# Nanobody recognition of a ribosome hibernation promoting factor

The target is ribosome hibernation promoting factor from Planctomycetota.

Target sequence: MNSPMKINTIARHVELTQTIEEYVMKKAERLPRYFDRIESIEIIIDKSHHDFEIEVISYIEHGDPIVARSESQDMYACIDQCMDRAVRQLSDHKSRLQDRKHNTGS

Starting nanobody, numbered sequentially along the chain: QVKLEESGGGLVQAGGSLRLSCAASGRTFSLQLMGWFRQTPGKERELVAAINWDSGITHYADSVKGRFTISRDNAKSTVYLQMNSLKPEDTAVYYCAALLRGETEFYWGPGTQVTVSS

Co-folded model of the target and the binder:
Amino acid sequence: MNSPMKINTIARHVELTQTIEEYVMKKAERLPRYFDRIESIEIIIDKSHHDFEIEVISYIEHGDPIVARSESQDMYACIDQCMDRAVRQLSDHKSRLQDRKHNTGS
Amino acid sequence: QVKLEESGGGLVQAGGSLRLSCAASGRTFSLQLMGWFRQTPGKERELVAAINWDSGITHYADSVKGRFTISRDNAKSTVYLQMNSLKPEDTAVYYCAALLRGETEFYWGPGTQVTVSS
């Protein structure tokens, strides 16, 4: 099984430059380093009134989706904050699964 | 805090259709993502379909693409799953699930049985 993980970015009420699209992709491609059983990643970037909003949804093999969200007036800050939250949530998920393996065996 | 209540399950012959509904009550202004999961005895539950509450962007498991359609009615805080071309393999308890903004864990409905006979 060697299919690449699918990463899809959707923009609403804002146009993304190629530079921003590449930045988002580069950050998203690192997410499997923190938990490797991700089937796909969906990234939704929106602008509402005063703020940019980003959601990063990691659809997990054999698990509930992991959803991170951030808002900021600065698009790069919004992306960074949301990706950091996604990393933390994925790392926590991985740790909980590893703890279950070590603890349930007793 | 949100409560979910599914309806529309039942017995249907292969090739038939069913439409599931899930009404949410409580903090529905905070809905971020809603969806349907299913579970058969002895197996882990699996995601069937999800819909982003604000954008309406959908996601489907490969096993149901082209046969199932998720939709929402924001005014009624209700999500729907139209299930067409049903197969015996679709037999399961279907659970509605919702995620609220600022939370990391889903709320779950009690489930509704879908049984597809040969």
């Amino acid at each position: 099984m060697n299919s690449p993980m699918k990463i899809n970015t959707i923009a609403r009420h804002v146009e993304l430059t190629q530079t921003i699209e590449e930045y988002v992709m580069k950050k998203a491609e690192r997410l499997p380093r923190y938990f490797d059983r991700i089937e796909s990643i969906e990234i939704i970037i929106d602008k509402s009134h005063h703020d940019f909003e980003i959601e990063v949804i990691s659809y997990i093999e054999h698990g509930d989706p992991i959803v991170a969200r951030s808002e900021s007036q600065d698009m790069y800050a919004c992306i960074d904050q949301c990706m950091d939250r996604a990393v933390r949530q994925l790392s926590d998920h991985k740790s909980r699964l590893q703890d279950r393996k070590h603890n349930t065996g007793s | 805090q949100v409560k979910l209540e599914e309806s529309g399950g039942g017995l249907v012959q292969a090739g038939g259709s069913l439409r599931l509904s899930c009404a949410a009550s409580g903090r529905t202004f905070s809905l971020q993502l809603m969806g349907w999961f299913r579970q058969t005895p002895g197996k882990e539950r699996e995601l069937v379909a999800a819909i982003n509450w604000d954008s309406g962007i959908t996601h489907y498991a490969d096993s149901v693409k082209g046969r199932f359609t998720i939709s929402r009615d924001n005014a009624k805080s209700t999500v729907y799953l139209q299930m067409n071309s049903l197969k015996p393999e679709d037999t399961a308890v279907y659970y509605c699930a919702a995620l609220l903004r600022g939370e990391t864990e889903f709320y779950w409905g009690p489930g509704t049985q879908v049984t597809v006979s040969s």

All structures and mutational effects described here are computed, and none is measured in the laboratory.

## The CDR loops and the target's strands

Design 1 combines L33Y, N52I and F106N and is predicted to bind about as well as the start, which is retained. In a shifted pose, binder Y33 packs against target P65 and V67, which leucine only grazed. Binder I52 gives up a hydrogen bond to target E55 but adds contact with target I57, while binder N106 loses the packing on target D64 and P65. Gains and losses may cancel.

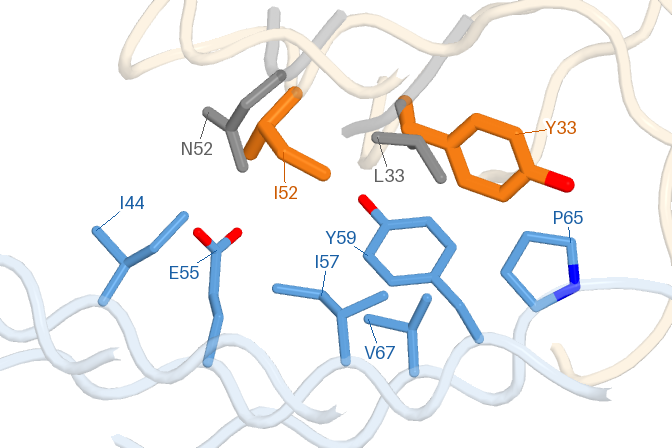
Close-up of N52I and L33Y, with old side chains in gray, new ones in orange, and target I44, E55, I57, Y59, P65 and V67 in blue. Only one of the repeated predictions is pictured each time, with dashes for its possible hydrogen bonds; the discussion ignores those that don't recur across predictions.

With L33F, S55N and R101P, design 2 has far weaker predicted binding than the start. Proline removes the like-charge pairing of binder R101 with target R69, but also the packing between them. Binder position 55 no longer rests on target R12, and none of the new side chains makes more than glancing contact. Their individual effects cannot be separated.

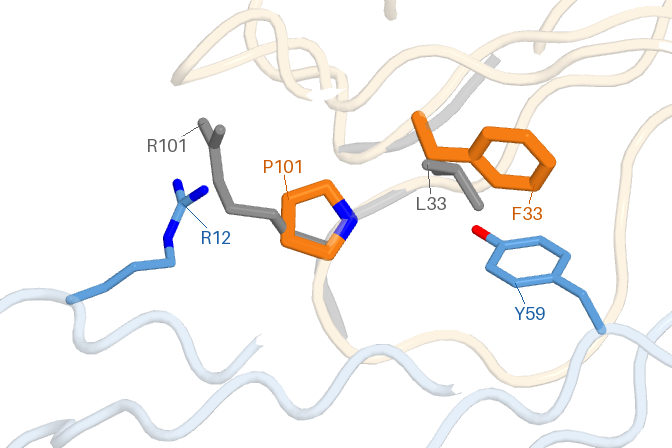
L33F and R101P near target R12 and Y59, with the old binder laid onto the new pose.

Design 3 carries L99S in CDR3, which is predicted to destabilize the complex. The leucine packs on target V67, whereas serine scarcely reaches it, and binder Q32 also loses its hydrogen bond to target E55. A short polar side chain is probably a poor partner for the nonpolar valine.

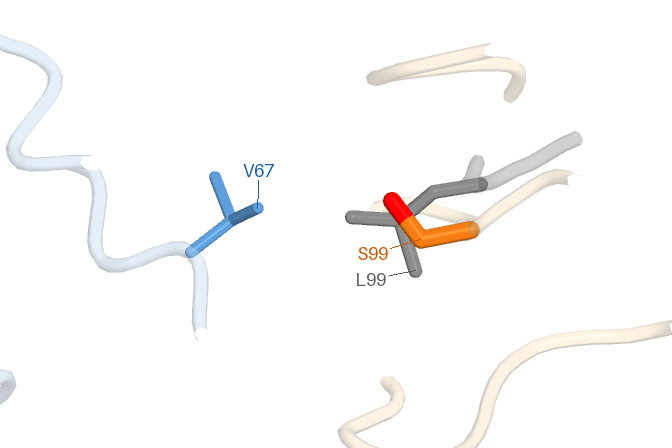
L99S beside target V67.

In design 4, the CDR2 mutation S55A is expected to enhance affinity, and this becomes the best design so far. The serine lies against target R12, while the alanine packs on target I10. A methyl group plausibly suits this hydrophobic strand residue, since it has no hydroxyl that needs a hydrogen-bonding partner.

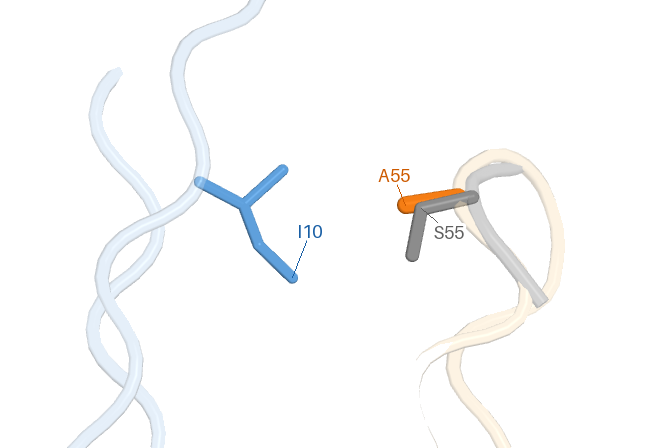
S55A beside target I10, with the old binder laid onto the new pose.

## Contacts around target R12 and E55

Design 5 adds G102S to the S55A design and leaves predicted binding essentially unchanged, so it is not carried forward. The glycine's backbone hydrogen bond to target E55 survives, and serine adds a hydrogen bond to target E53 and a backbone one to target R69. These may only repay the cost of displacing water from the polar groups.

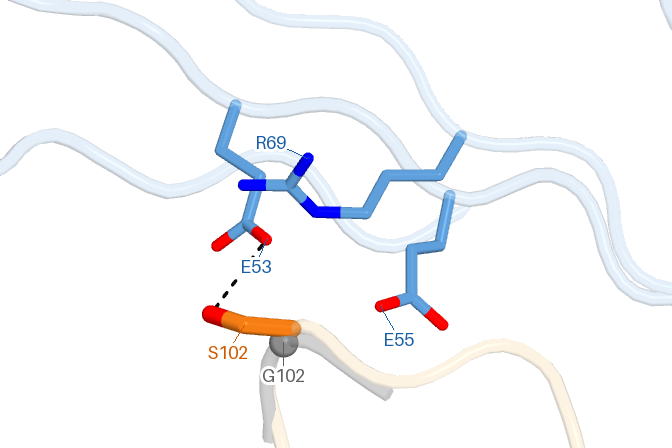
G102S with target E53, E55 and R69.

Design 6, with D54E, I57V and E105K, is inferior by the score to the best design so far. The pose moves, and binder position 54 loses its salt bridge to target R12. Binder V57 keeps contact with target I10 but trades target N8 for I44. Binder K105 brings a positive charge near target R96, where the glutamate had no lasting contact. Either electrostatic change could contribute.

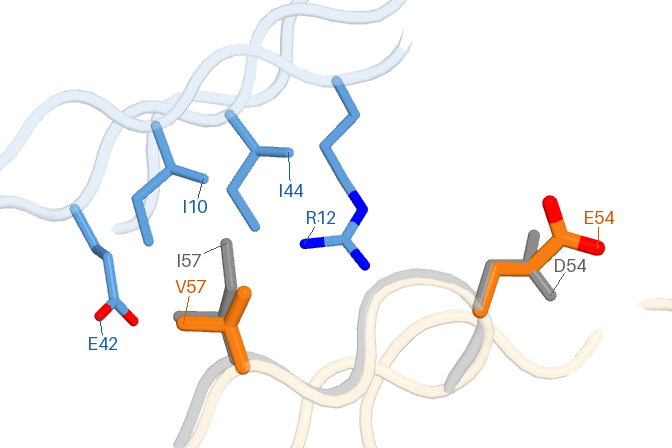
I57V and D54E with target I10, R12, E42 and I44, the old binder laid onto the new pose.

The mutations Q32R, L33Y and E103D in design 7 are predicted to destabilize the complex severely. Binder R32 turns a hydrogen bond with target E55 into a salt bridge, Y33 hydrogen-bonds to target E42, and position 103 remains marginal. Meanwhile, binder N52 and A55 lose target I10, and binder I57 loses target N8. The new polar contacts apparently cannot make up for the lost CDR2 packing.

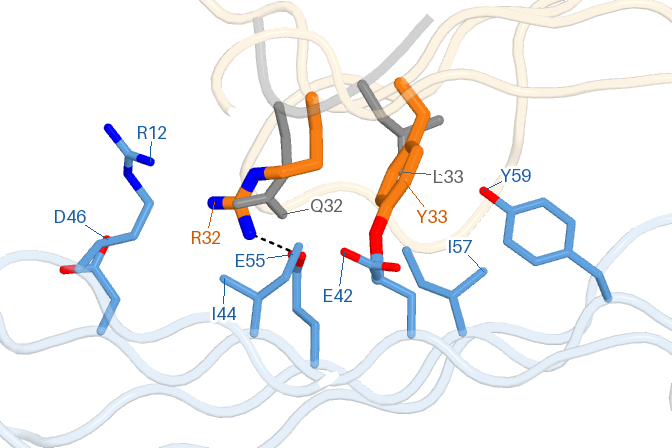
L33Y and Q32R among target R12, E42, I44, D46, E55, I57 and Y59.

Design 8 carries D54E alone, and its predicted binding is weaker. The charge is conserved, yet the longer glutamate only brushes target R12, with which aspartate forms a salt bridge. The pose also shifts, breaking the backbone hydrogen bond between binder R45 and target G63. Side-chain length therefore seems to matter, and this mutation could by itself account for the decline of design 6.

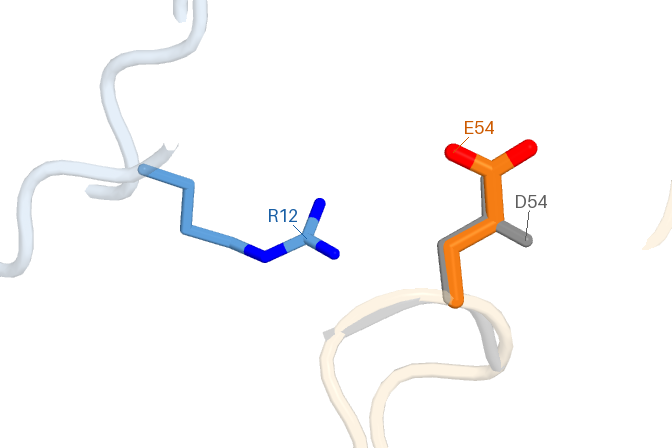
D54E beside target R12, with the old binder laid onto the new pose.

## CDR3 and the surface around target V67

L99M, in design 9, is expected to reduce affinity. In the best design so far, binder L99 packs on both target I57 and V67, but methionine retains only V67 and the pose shifts. Together with the serine result, this suggests that the site needs leucine's branched shape as well as its hydrophobicity.

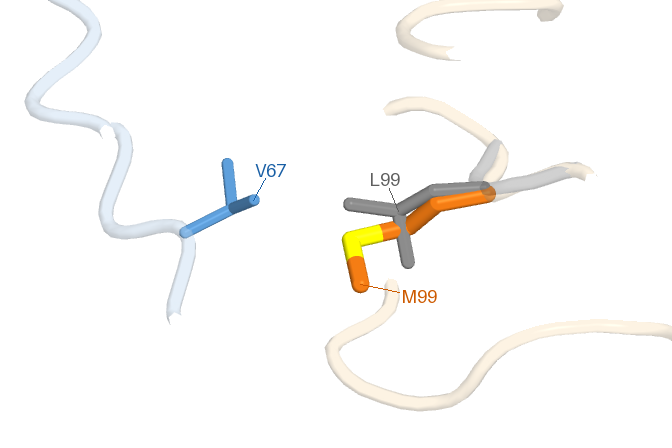
L99M beside target V67, with the old binder laid onto the new pose.

Design 10 introduces G102A and is inferior by the score. The backbone hydrogen bond to target E55 disappears, and alanine makes no persistent contact in its place. Since serine is tolerated here, a side chain is not in itself the obstacle. What seems to count is that glycine and serine both preserve the backbone bond.

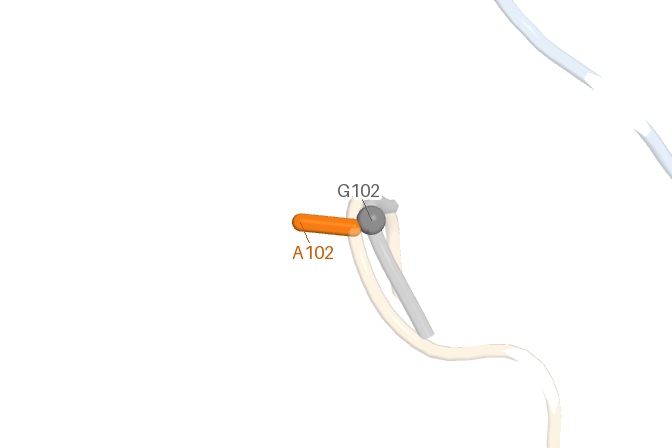
G102A, with the old binder laid onto the new pose and no target residue near enough to be drawn.

For design 11, F106D makes predicted binding far weaker. The phenylalanine covers target P65 and V67, whereas the aspartate variant cannot be placed reliably on the target. A carboxylate is probably costly on this nonpolar patch, close to the acidic target D64. The neutral asparagine of design 1 is tolerated, although binder Y33 covers the same patch there.

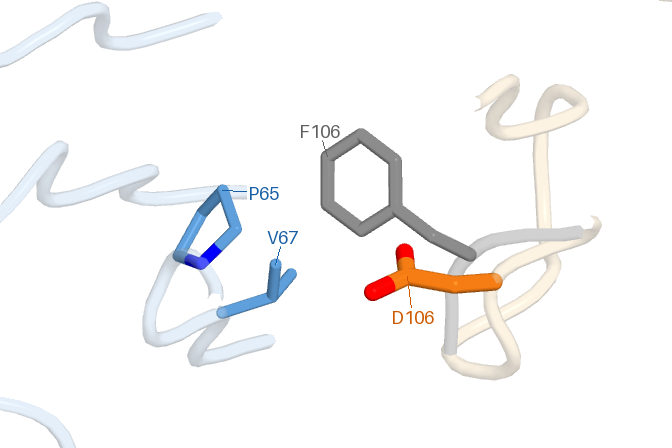
F106D near target P65 and V67, with the variant laid onto the earlier design's pose.

## CDR1 and CDR2 along the target's strands

Design 12 carries Q32W in CDR1 and is predicted to destabilize the complex. Binder Q32 packs on target I44 and hydrogen-bonds to target E55. Tryptophan keeps the packing and extends it to target R12, but loses the bond. Added bulk without a polar interaction may be a poor exchange among these charged residues.

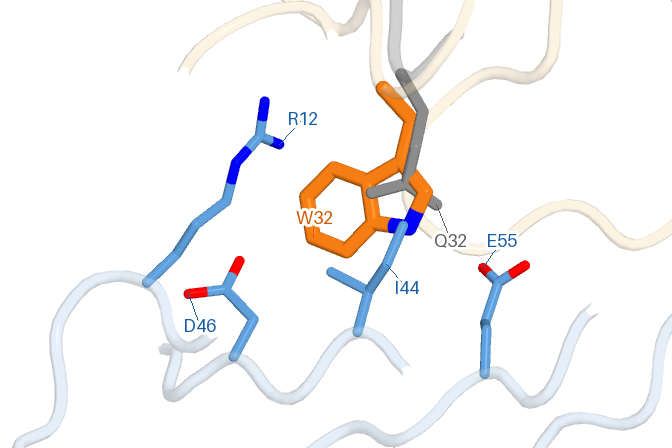
Q32W among target R12, I44, D46 and E55.

With I57Y, design 13 is expected to have reduced affinity. Isoleucine and tyrosine at this binder position both pack on target N8 and I10, so the contacts do not explain the difference. The larger ring gains no new partner.

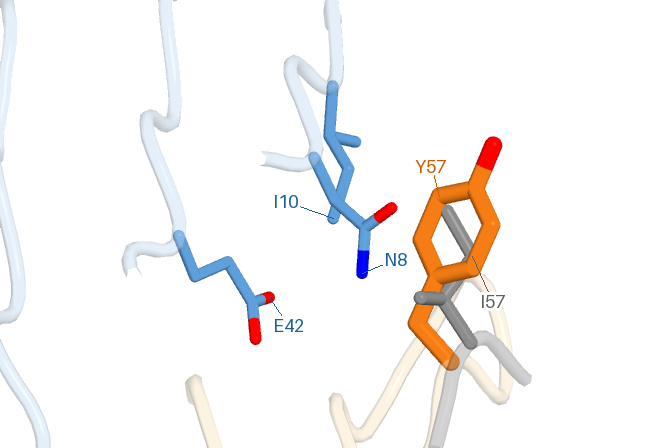
I57Y with target N8, I10 and E42.

Design 14 combines F29S, L33A and I57V, and its predicted binding is stronger, making it the best design so far. Binder position 29 has no stable target contact before or after. Binder A33 only grazes target Y59, while leucine also brushed target E42 and I57, and binder V57 keeps the packing on target N8 and I10. New packing appears elsewhere: binder L47 on target E39, H59 on target S40, and W108 on target P65. Smaller side chains may let the surfaces settle together, but this design alone cannot assign the credit.

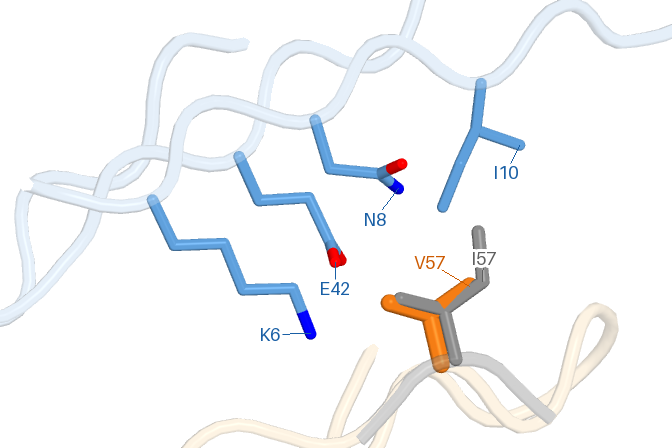
I57V with target K6, N8, I10 and E42.

Design 15 adds L99G to design 14 and is predicted to destabilize the complex greatly. Without a side chain, the position loses both target I57 and V67, and binder V57 also slips off target I10. As with serine and methionine, the likely cause is poorer filling of the hydrophobic site, here in its most extreme form.

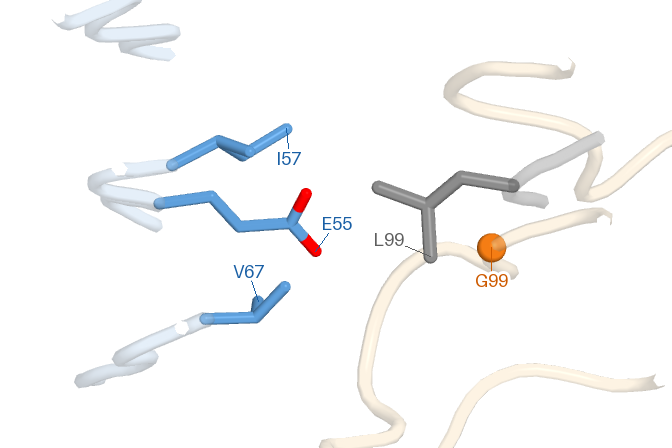
L99G with target E55, I57 and V67.

The reversion A33L in design 16 is far inferior by the score. Where alanine lightly touches target Y59, leucine packs on target P65 in a shifted pose. Binder R45 loses its backbone bond to target G63, L47 leaves target E39, and Q32 leaves target I44. This isolates position 33 and shows that alanine matters in this background, probably by leaving room for the surrounding contacts.

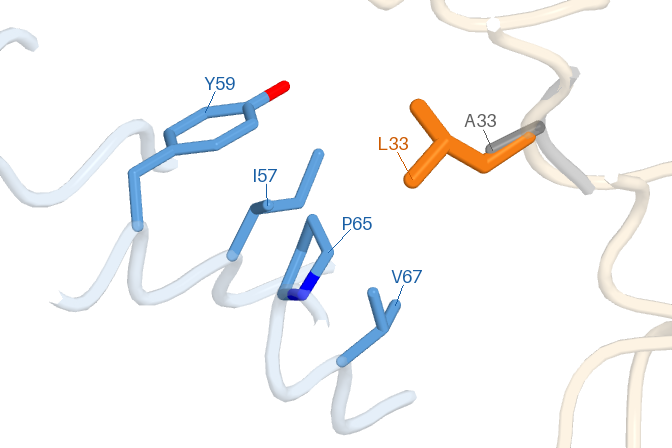
A33L with target I57, Y59, P65 and V67, the old binder laid onto the new pose.

Design 17 brings together Q32F, A33F and N52R, and predicted binding is much weaker. No reliable binding arrangement emerges. In the best design so far, binder Q32 rests on target I44, A33 takes little room, and N52 packs on target I10 and hydrogen-bonds to target E42. Enlarging all three may crowd the interface, though no single mutation can be blamed.

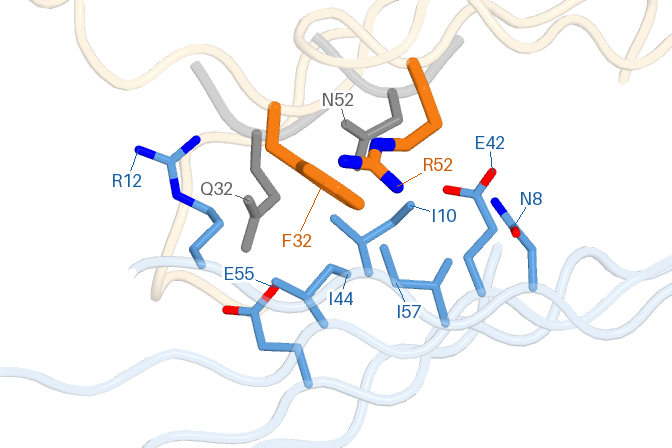
N52R and Q32F with target N8, I10, R12, E42, I44, E55 and I57.

V57W, H59N and G102D, in design 18, are expected to reduce affinity sharply, again leaving the pose uncertain. The mutations replace binder V57 on target N8 and I10, and binder H59, which hydrogen-bonds to target S40 and E42 and packs on target Y59. They also put an acid at the position whose backbone binds target E55. Crowding, lost bonds and charge repulsion are all possible causes.

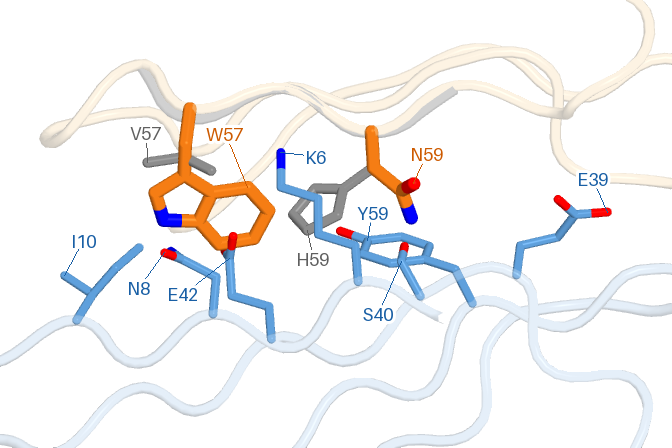
H59N and V57W near target K6, N8, I10, E39, S40, E42 and Y59, with the variant laid onto the earlier design's pose.

Design 19 carries Q32Y and is comparable by the score to the best design so far, which is retained. Tyrosine keeps the packing on target I44, extends it to target R12 and E55, and hydrogen-bonds to target D46, a bond that tryptophan did not make. However, binder N52 and V57 both lose target I10, which may offset these gains.

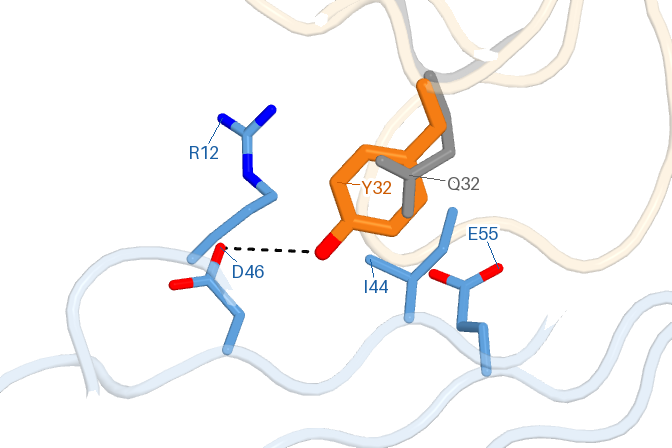
Q32Y among target R12, I44, D46 and E55.

## What the target requires of a binder

The best design overall is design 14, which carries F29S, L33A, S55A and I57V and is predicted to bind far more strongly than the start, in a confidently modelled pose.

Final sequence: QVKLEESGGGLVQAGGSLRLSCAASGRTSSLQAMGWFRQTPGKERELVAAINWDAGVTHYADSVKGRFTISRDNAKSTVYLQMNSLKPEDTAVYYCAALLRGETEFYWGPGTQVTVSS

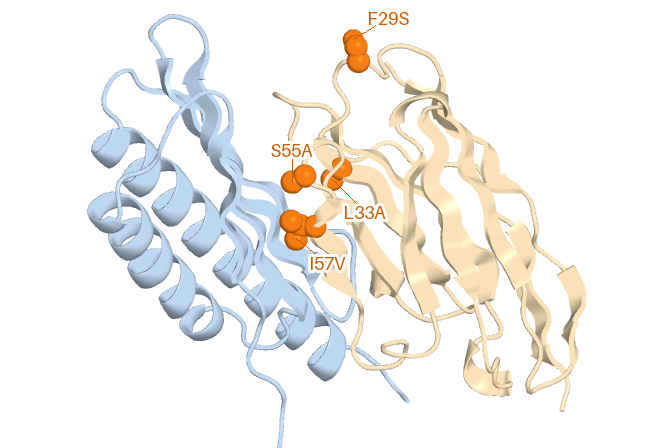
The whole final complex, with the target in pale blue, the binder in pale orange, and side chains that differ from the start as orange spheres.

The predictions favor nonpolar coverage of two regions. Target I57, P65 and V67 are best met by leucine at binder position 99 and an aromatic ring at 106. Target I10 suits compact side chains, with alanine at binder position 55 and valine or isoleucine at 57. Between these regions, alanine is preferred to leucine at binder position 33, while glutamine or tyrosine at 32 covers target I44.

The favored polar contacts appear to depend on geometry. They include the short aspartate at binder position 54 for target R12, and a backbone bond to target E55 from glycine or serine at 102. Binder N52 and H59 hydrogen-bond to target E42, although neither is mutated alone. The unmutated framework also takes part: binder F37, L47 and W108 pack around target Y59 and P65, R45 binds target G63 and D64, and E44 pairs with target R100.

The predictions argue against shortening or reshaping binder L99, placing an acid at 106, lengthening D54, and introducing alanine at 102, tryptophan at 32 or tyrosine at 57. They also give little reward to new hydrogen bonds or salt bridges that come at the expense of packing on target I10.